The target was a bacterial CENP-V/GFA domain-containing protein.

Target sequence: MKTYKGSCHCQTVQFEIQTDFPELTTCDCSICLRKNALMVKVHESKLKILSGEESLTTYTFHTHTAKHYFCSICGIYPFHRKRVTPDHYGVNVYCLEGFDPTGIPVRATDGKGMA

Starting antibody Fv, numbered sequentially along each chain: VH: EVQLVQSGAEVKKPGESLKISCKGSGYDDNIYLIGWVRQMPGKGLEWMGDISMQFSVTTYSEKFKVQVTISADKSISTAYLQWSSLKASDTAMYYCARIEQLPGSIFARVLAYWGQGTLVTVSS VL: DIVMTQTPLSLSVTPGQPASISCRSSQSVVNRFGIIVLHWYLQKPGQSPQLLIYKVSNRASGVPDRFSGSGSGTDFTLKISRVEAEDVGVYYCSQYLNRRSTFGQGTKVEIK

Predicted structure:
């Protein structure tokens, strides 16, 4: 497993993850369609906030179980806490420095039952 | 098993430089923070600052940020605490600690594992 | 900086009797995500500090159930239901909001 540094666009929120990129995911629920994110699932022990957590805005909807985080300054979302597995996070891979998705399998998840 | 082993006791004179170390071991992959805590003789604990081992992102207590430098060498899993010019008032026990995130939240941290301490004595 | 104030600073307890330590923060230690980032540490004589209670009320691994934590807002309490000889040491409350931590002054617990 390798460690990757990530950030929002304005650099206020900085974090690191550890992953071997077993797969990437997309989701077609209403918020995921709008944020248009390619994500990697990581366990909470493999996601560390380095700075700027005080600038994260939390958004919830529907059952209010999943927690979506956005930088309050630049609007970029770096990650969300997953609904079904709340000890895991979906991390926006395009927030990771130098990330290239080439060759990593992508799985579409079904979120259409969500509001 | 996470272990933190600190460098040995130091006896120094005012004005000398010093760099003490904290070496971690276990199943770690450098995705953790190391904090430094001072305990002056007969006194309580004072958090000095912390560092991410992988990317050397530091946070300092305002009290200490001009007094010490915190650094890391991830290739040997070692964090450092450094003075450019020691004062007698720097005489203290210095602990390092591995900072962990709490189960169920990436936004909550605790000083989970502590080193054995490094006694620094600064006297003329 | 958030000032953590412990009361009492020293406590002498008959073995088997309860003990209670108060900790007050100068401002809220609830982060913007609703998590109370308040912890308790024990430093036994001649030893490094060790984590005792995390997130107000959760016992660290190996900590006996005679230790309990409670509180909210700015007021927190550590209780020992029946003090034993091995519980001697200095107890510290601590907050860790936004990667900046502070400790209380410590409460020395001894057996009389």
């Amino acid at each position: 497993m390798k460690t990757y540094k990530g950030s929002c666009h304005c650099q206020t929120v900085q974090f690191e993850i550890q992953t071997d990129f077993p797969e990437l995911t997309t989701c077609d629920c209403s918020i995921c369609l709008r944020k248009n994110a390619l994500m990697v699932k990581v366990h909470e022990s493999k996601l560390k906030i380095l700075s700027g957590e005080e600038s994260l805005t939390t958004y919830t909807f529907h059952t209010h179980t999943a927690k979506h985080y956005f930088c309050s300054i630049c609007g970029i979302y770096p990650f969300h806490r997953k609904r079904v597995t709340p000890d895991h996070y979906g991390v926006n891979v395009y927030c990771l420095e130098g990330f290239d998705p080439t060759g990593i399998p992508v799985r579409a998840t079904d979120g259409k039952g969500m509001a | 098993e996470v272990q933190l082993v600190q460098s040995g006791a130091e006896v120094k004179k005012p004005g000398e430089s010093l760099k003490i170390s904290c070496k971690g071991s276990g199943y770690d992959d450098n995705i953790y923070l190391i904090g430094w805590v001072r305990q002056m003789p007969g006194k309580g604990l004072e958090w000095m600052g912390d560092i991410s081992m992988q990317f050397s992102v530091t946070t300092y207590s305002e009290k200490f940020k001009v007094q010490v430098t915190i650094s890391a060498d991830k290739s040997i899993s070692t964090a450092y605490l450094q003075w450019s010019s020691l004062k007698a008032s720097d005489t203290a026990m210095y602990y390092c600690a591995r900072i962990e995130q709490l189960p169920g939240s990436i936004f909550a941290r605790v000083l989970a594992y502590w080193g054995q301490g490094t006694l620094v004595t600064v006297s003329s | 900086d958030i000032v953590m104030t412990q009361t009492p600073l020293s406590l002498s307890v008959t073995p088997g009797q309860p003990a209670s330590i108060s900790c007050r923060s100068s401002q809220s230690v609830v982060n913007r995500f609703g998590i109370i980032v308040l912890h308790w540490y024990l430093q036994k004589p001649g030893q490094s500090p060790q984590l005792l209670i995390y997130k107000v009320s959760n016992r660290a691994s190996g900590v006996p159930d005679r230790f309990s934590g409670s509180g909210s807002g700015t007021d927190f309490t550590l209780k020992i239901s029946r003090v034993e000889a091995e519980d001697v040491g200095v107890y510290y409350c601590s907050q860790y909001l936004n990667r900046r931590s502070t400790f209380g002054q410590g409460t020395k617990v001894e057996i009389k």

All structures and outcomes here were predicted computationally, and none has been tested by experiment.

The first design combined V to Y at heavy position 57 with F to Y at heavy position 107, and predicted binding was sharply reduced. In the starting antibody, heavy V57 in CDR-H2 rested on target L50, while heavy F107 in CDR-H3 sat against target I49, E53, L56 and Y69. The variant could not be placed reliably. Either the extra bulk at 57 or the new hydroxyl at 107 might have fitted poorly, and the starting antibody remained the incumbent.

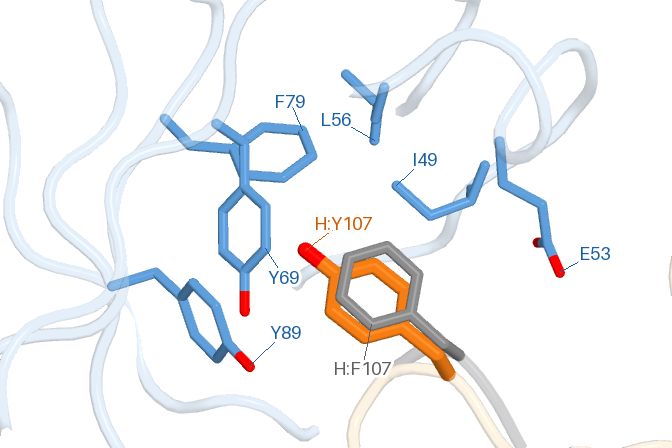
F to Y at heavy 107, overlaid on the incumbent's pose, with the old side chain gray, the new one orange and target residues including I49, E53, L56 and Y69 blue. Only one of the repeated predictions is pictured each time, with dashes for its possible hydrogen bonds; the description keeps to bonds found in a majority of the models.

S to Y at heavy position 52, together with F to I at heavy position 107, was predicted to destabilize the complex severely. Heavy S52 in CDR-H2 had only grazed target E16 and L50. Tyrosine may have been too large there, or isoleucine unable to cover the surface beneath the heavy F107 ring. With no dependable pose, neither explanation could be singled out.

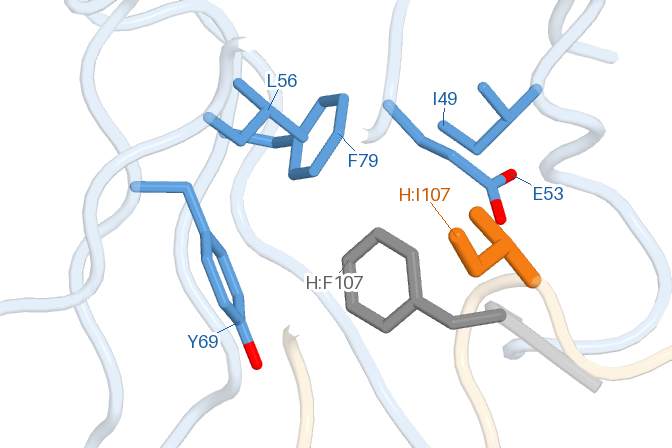
F to I at heavy 107, overlaid on the incumbent's pose beside target I49, E53, L56 and Y69.

With F to E at heavy position 55, the antibody was predicted to bind far more weakly. This CDR-H2 ring had lain across the target's strand residues T3, Y4, K5 and E16. The variant's placement was uncertain, but glutamate plausibly gave up a broad packing surface while bringing a negative charge near target E16.

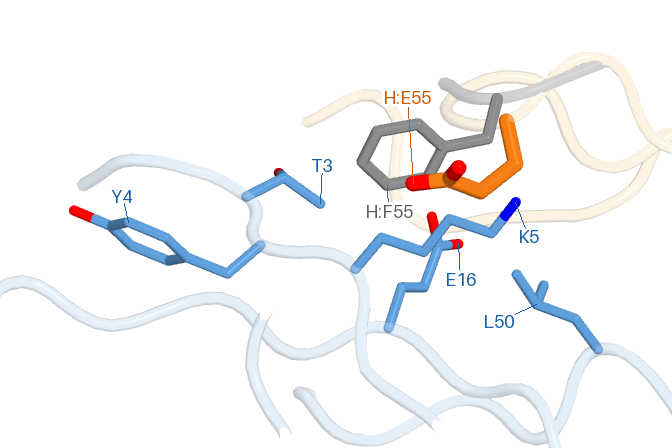
F to E at heavy 55, superimposed on the incumbent's pose near target T3, Y4, K5 and E16.

The next design changed I to F at heavy position 31, and the modelled interface improved greatly. In CDR-H1, isoleucine had contacted target E16, I17, Q18, K46 and K48. Phenylalanine kept these and also reached T3, perhaps because a flat ring covers the carbon-rich parts of those side chains better. Nearby heavy D29 lost its salt bridge to target K46 and its packing against Q18, yet this design became the incumbent.

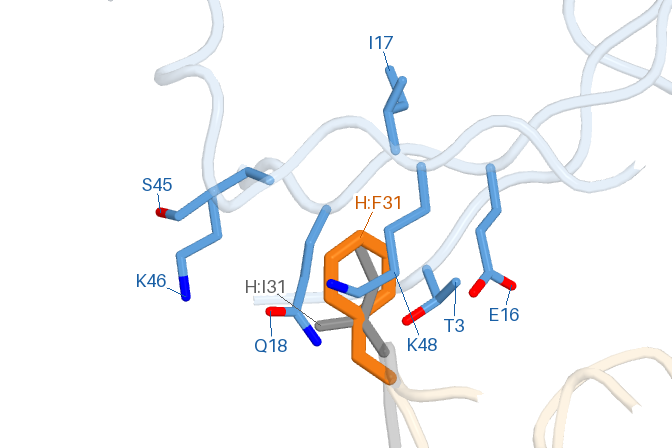
I to F at heavy 31, among target T3, E16, I17, Q18, K46 and K48.

Changing F to L at heavy position 107 reduced predicted binding. Leucine still touched target I49 and E53 but fell short of L56 and Y69, and light F33 also lost contact with target E53 and L56. A new backbone hydrogen bond from light R99 to target E53 apparently did not compensate. The site seemed to need reach as well as hydrophobicity, and phenylalanine stayed.

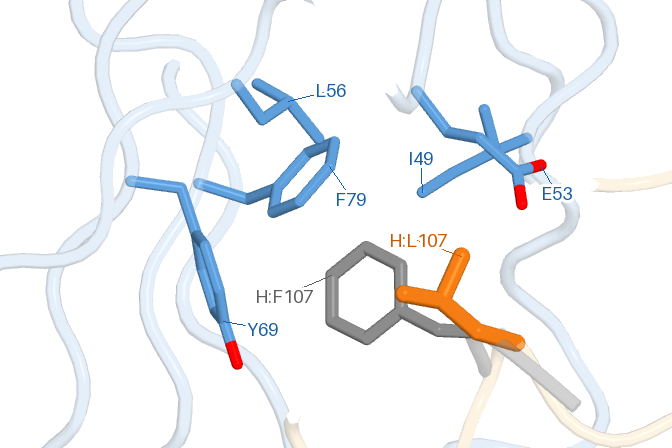
F to L at heavy 107, with target I49, E53, L56 and Y69.

R to I at light position 32 was predicted to destabilize the complex. The CDR-L1 arginine had packed against target E54 and hydrogen bonded to the backbone of E54 and L56. Isoleucine preserved the packing, but its side chain cannot donate hydrogen bonds, which probably accounted for the decline. Heavy Q101 also lost contact with target K48. The edit was dropped.

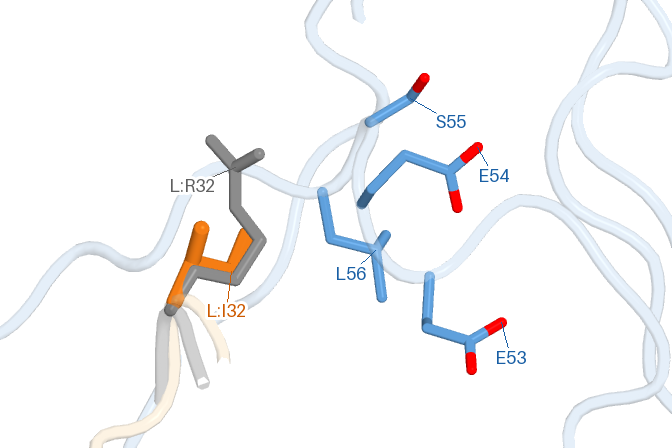
R to I at light 32, beside target E53, E54, S55 and L56.

Pairing I to G at heavy position 106 with F to Y at light position 33 made the modelled interface deteriorate badly. Heavy I106 in CDR-H3 had nestled among target E44, L47, I49, F79 and Y89, and light F33 in CDR-L1 had leaned on target E53, L56 and Y69. No trustworthy pose emerged. Glycine would vacate a largely hydrophobic site and could loosen the loop, although the tyrosine may also have contributed. Neither edit was kept.

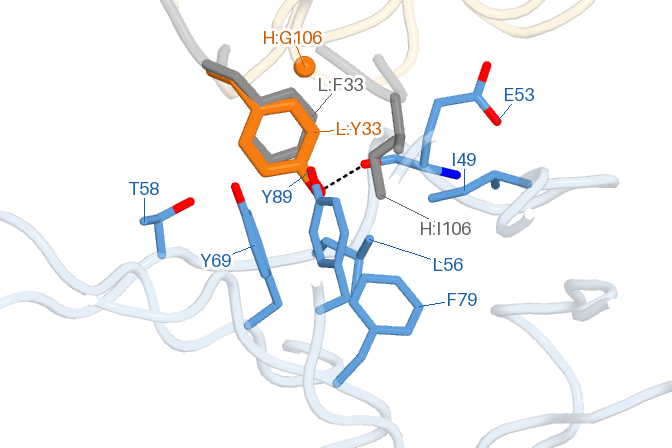
I to G at heavy 106 and F to Y at light 33, with target I49, E53, L56, Y69, F79 and Y89.

After L to F at heavy position 33, the antibody was predicted to bind more tightly. Leucine in this CDR-H1 position had only skimmed target K48 and L50, whereas phenylalanine packed against both. The larger side chain probably closed a gap over the target's leucine and the hydrocarbon stem of its lysine. This became the incumbent, carrying heavy F31 and F33.

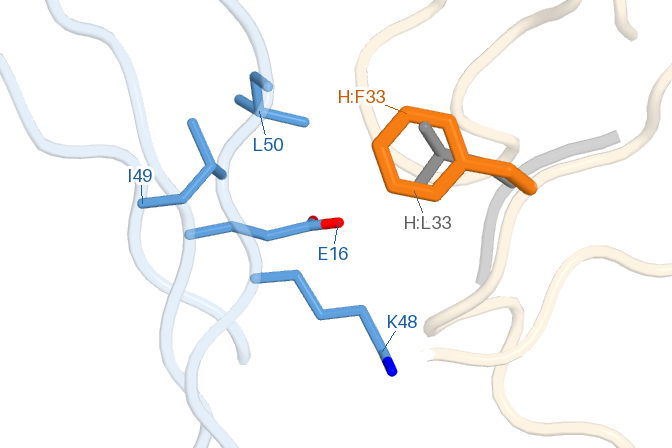
L to F at heavy 33, near target E16, K48, I49 and L50.

F to M at heavy position 31 came together with R to T at light position 32, and predicted binding was reduced. Methionine touched the same target residues as the ring had, though heavy F33 lost contact with target K48. The short threonine gave up arginine's backbone hydrogen bonds and merely brushed target E53, E54 and L56. The contacts pointed toward the light edit without isolating it, and the incumbent stood.

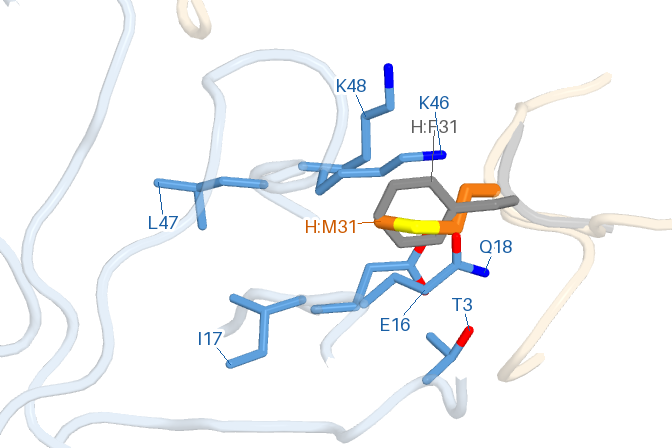
F to M at heavy 31, with target T3, E16, I17, Q18, K46 and K48.

Q to H at heavy position 54, combined with F to D at light position 33, was predicted to stabilize the complex. In CDR-H2, histidine rested on target T3 as glutamine had. Light D33 exchanged aromatic packing for a salt bridge and a backbone hydrogen bond with target K67, plus a hydrogen bond to Y69. Its neighbour, light R32, shifted a hydrogen bond from the backbone of target E54 to that of E53 and packed against L56 and Y69 instead of E54. Heavy R109 lost its bond to the backbone of target I49. Charge pairing offered a plausible explanation, but the histidine could have helped too. Both edits entered the incumbent.

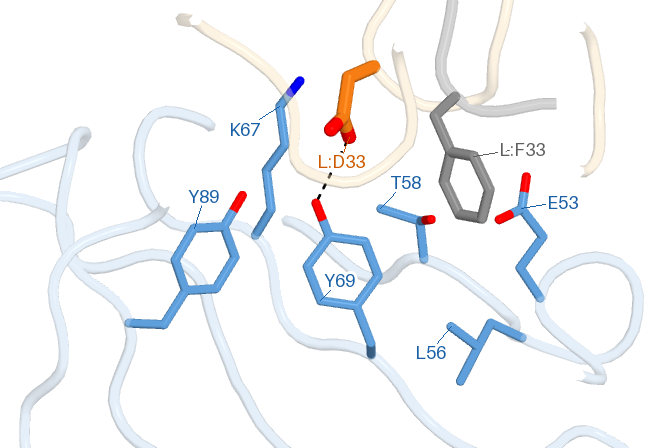
F to D at light 33, with target E53, L56, T58, K67 and Y69.

The following design changed D to M at light position 33, and the modelled interface deteriorated. Methionine lost the polar bonds to target K67 and Y69, keeping only a glancing contact with the latter, and light R32 no longer packed against target Y69. This supported a contribution from the aspartate's carboxylate, which was retained.

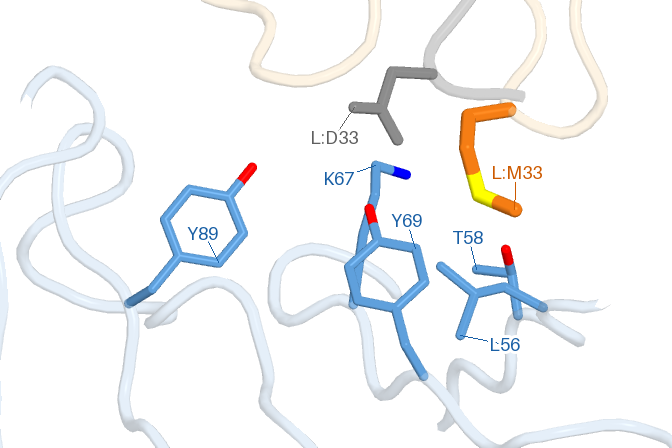
D to M at light 33, beside target L56, T58, K67 and Y69.

With F to K at heavy position 107, the design was predicted to bind more weakly. Lysine, like leucine, contacted target I49 and E53 but missed L56 and Y69, and it formed no salt bridge with E53. Heavy I106 lost contact with target E44, while light R32 lost its bond to target E53 and its packing on L56. The ring, which stayed, may have helped seat these other binder residues.

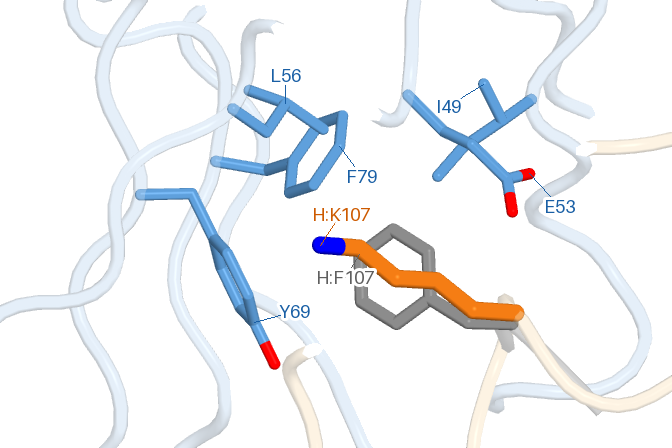
F to K at heavy 107, among target I49, E53, L56, Y69 and F79.

On its own, F to M at heavy position 31 left predicted binding essentially unchanged. Methionine lost target T3 but kept E16, I17, Q18, K46 and K48. Isoleucine had touched those same residues, so the contacts alone did not explain why methionine matched phenylalanine. Although the background had changed, the result suggested that light T32 was responsible for the earlier pair's decline. The incumbent kept heavy F31.

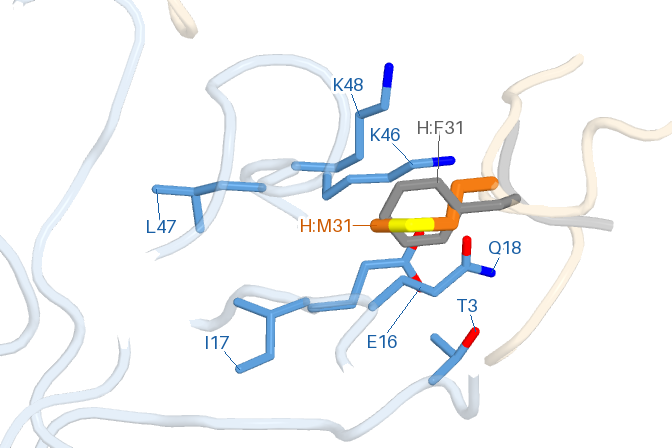
F to M at heavy 31, near target T3, E16, I17, Q18, K46 and K48.

D to E at heavy position 29 made no appreciable difference to the modelled interface. The CDR-H1 aspartate had hydrogen bonded to target Q18, while the longer glutamate only grazed M1 and Q18. That bond was probably worth little, as is common where water competes for polar groups, and the edit was not carried forward.

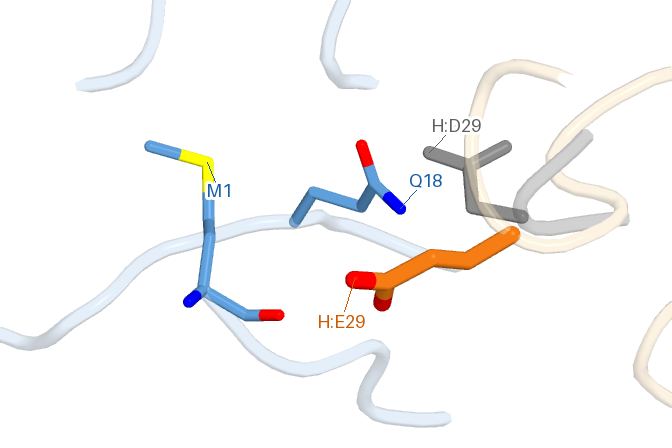
D to E at heavy 29, beside target M1 and Q18.

The best design overall carried I to F at heavy 31, L to F at heavy 33, Q to H at heavy 54 and F to D at light 33. It was predicted to bind far more tightly than the starting antibody, and its interface was modelled with confidence.

Final sequences: VH: EVQLVQSGAEVKKPGESLKISCKGSGYDDNFYFIGWVRQMPGKGLEWMGDISMHFSVTTYSEKFKVQVTISADKSISTAYLQWSSLKASDTAMYYCARIEQLPGSIFARVLAYWGQGTLVTVSS VL: DIVMTQTPLSLSVTPGQPASISCRSSQSVVNRDGIIVLHWYLQKPGQSPQLLIYKVSNRASGVPDRFSGSGSGTDFTLKISRVEAEDVGVYYCSQYLNRRSTFGQGTKVEIK

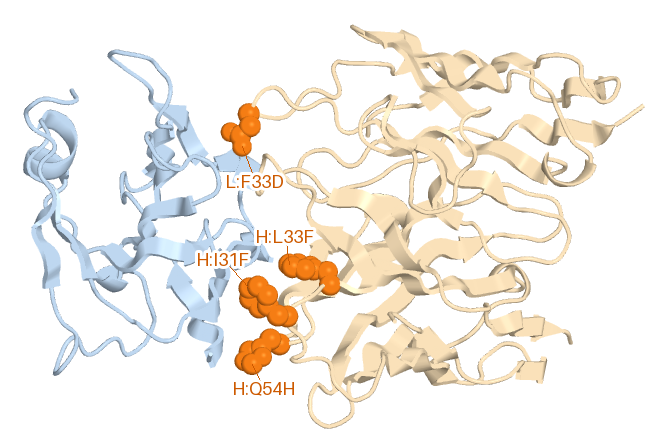
The whole final complex, with the target pale blue, the binder pale orange and side chains that differ from the start as orange spheres.

For this target, the predictions favored broad hydrophobic side chains over its strands: phenylalanine or methionine at heavy 31, phenylalanine at heavy 33 against target K48 and L50, and phenylalanine at heavy 55 across target T3, Y4, K5 and E16. In CDR-H3 they favored heavy F107, spanning target I49, E53, L56 and Y69. Heavy I106 occupied the adjoining hydrophobic site and heavy H54 covered target T3, though neither position was edited alone.

On the light chain, the predictions favored polar partners: arginine at 32 to reach the target backbone around E53 and L56, and aspartate at 33 to meet target K67 and Y69. They disfavored glutamate at heavy 55, leucine or lysine at heavy 107, and nonpolar replacements at light 32 or 33. Tyrosine at heavy 52, 57 or 107 or light 33, isoleucine at heavy 107 and glycine at heavy 106 appeared only in pairs that fared very poorly, so each remained suspect without being individually ruled out.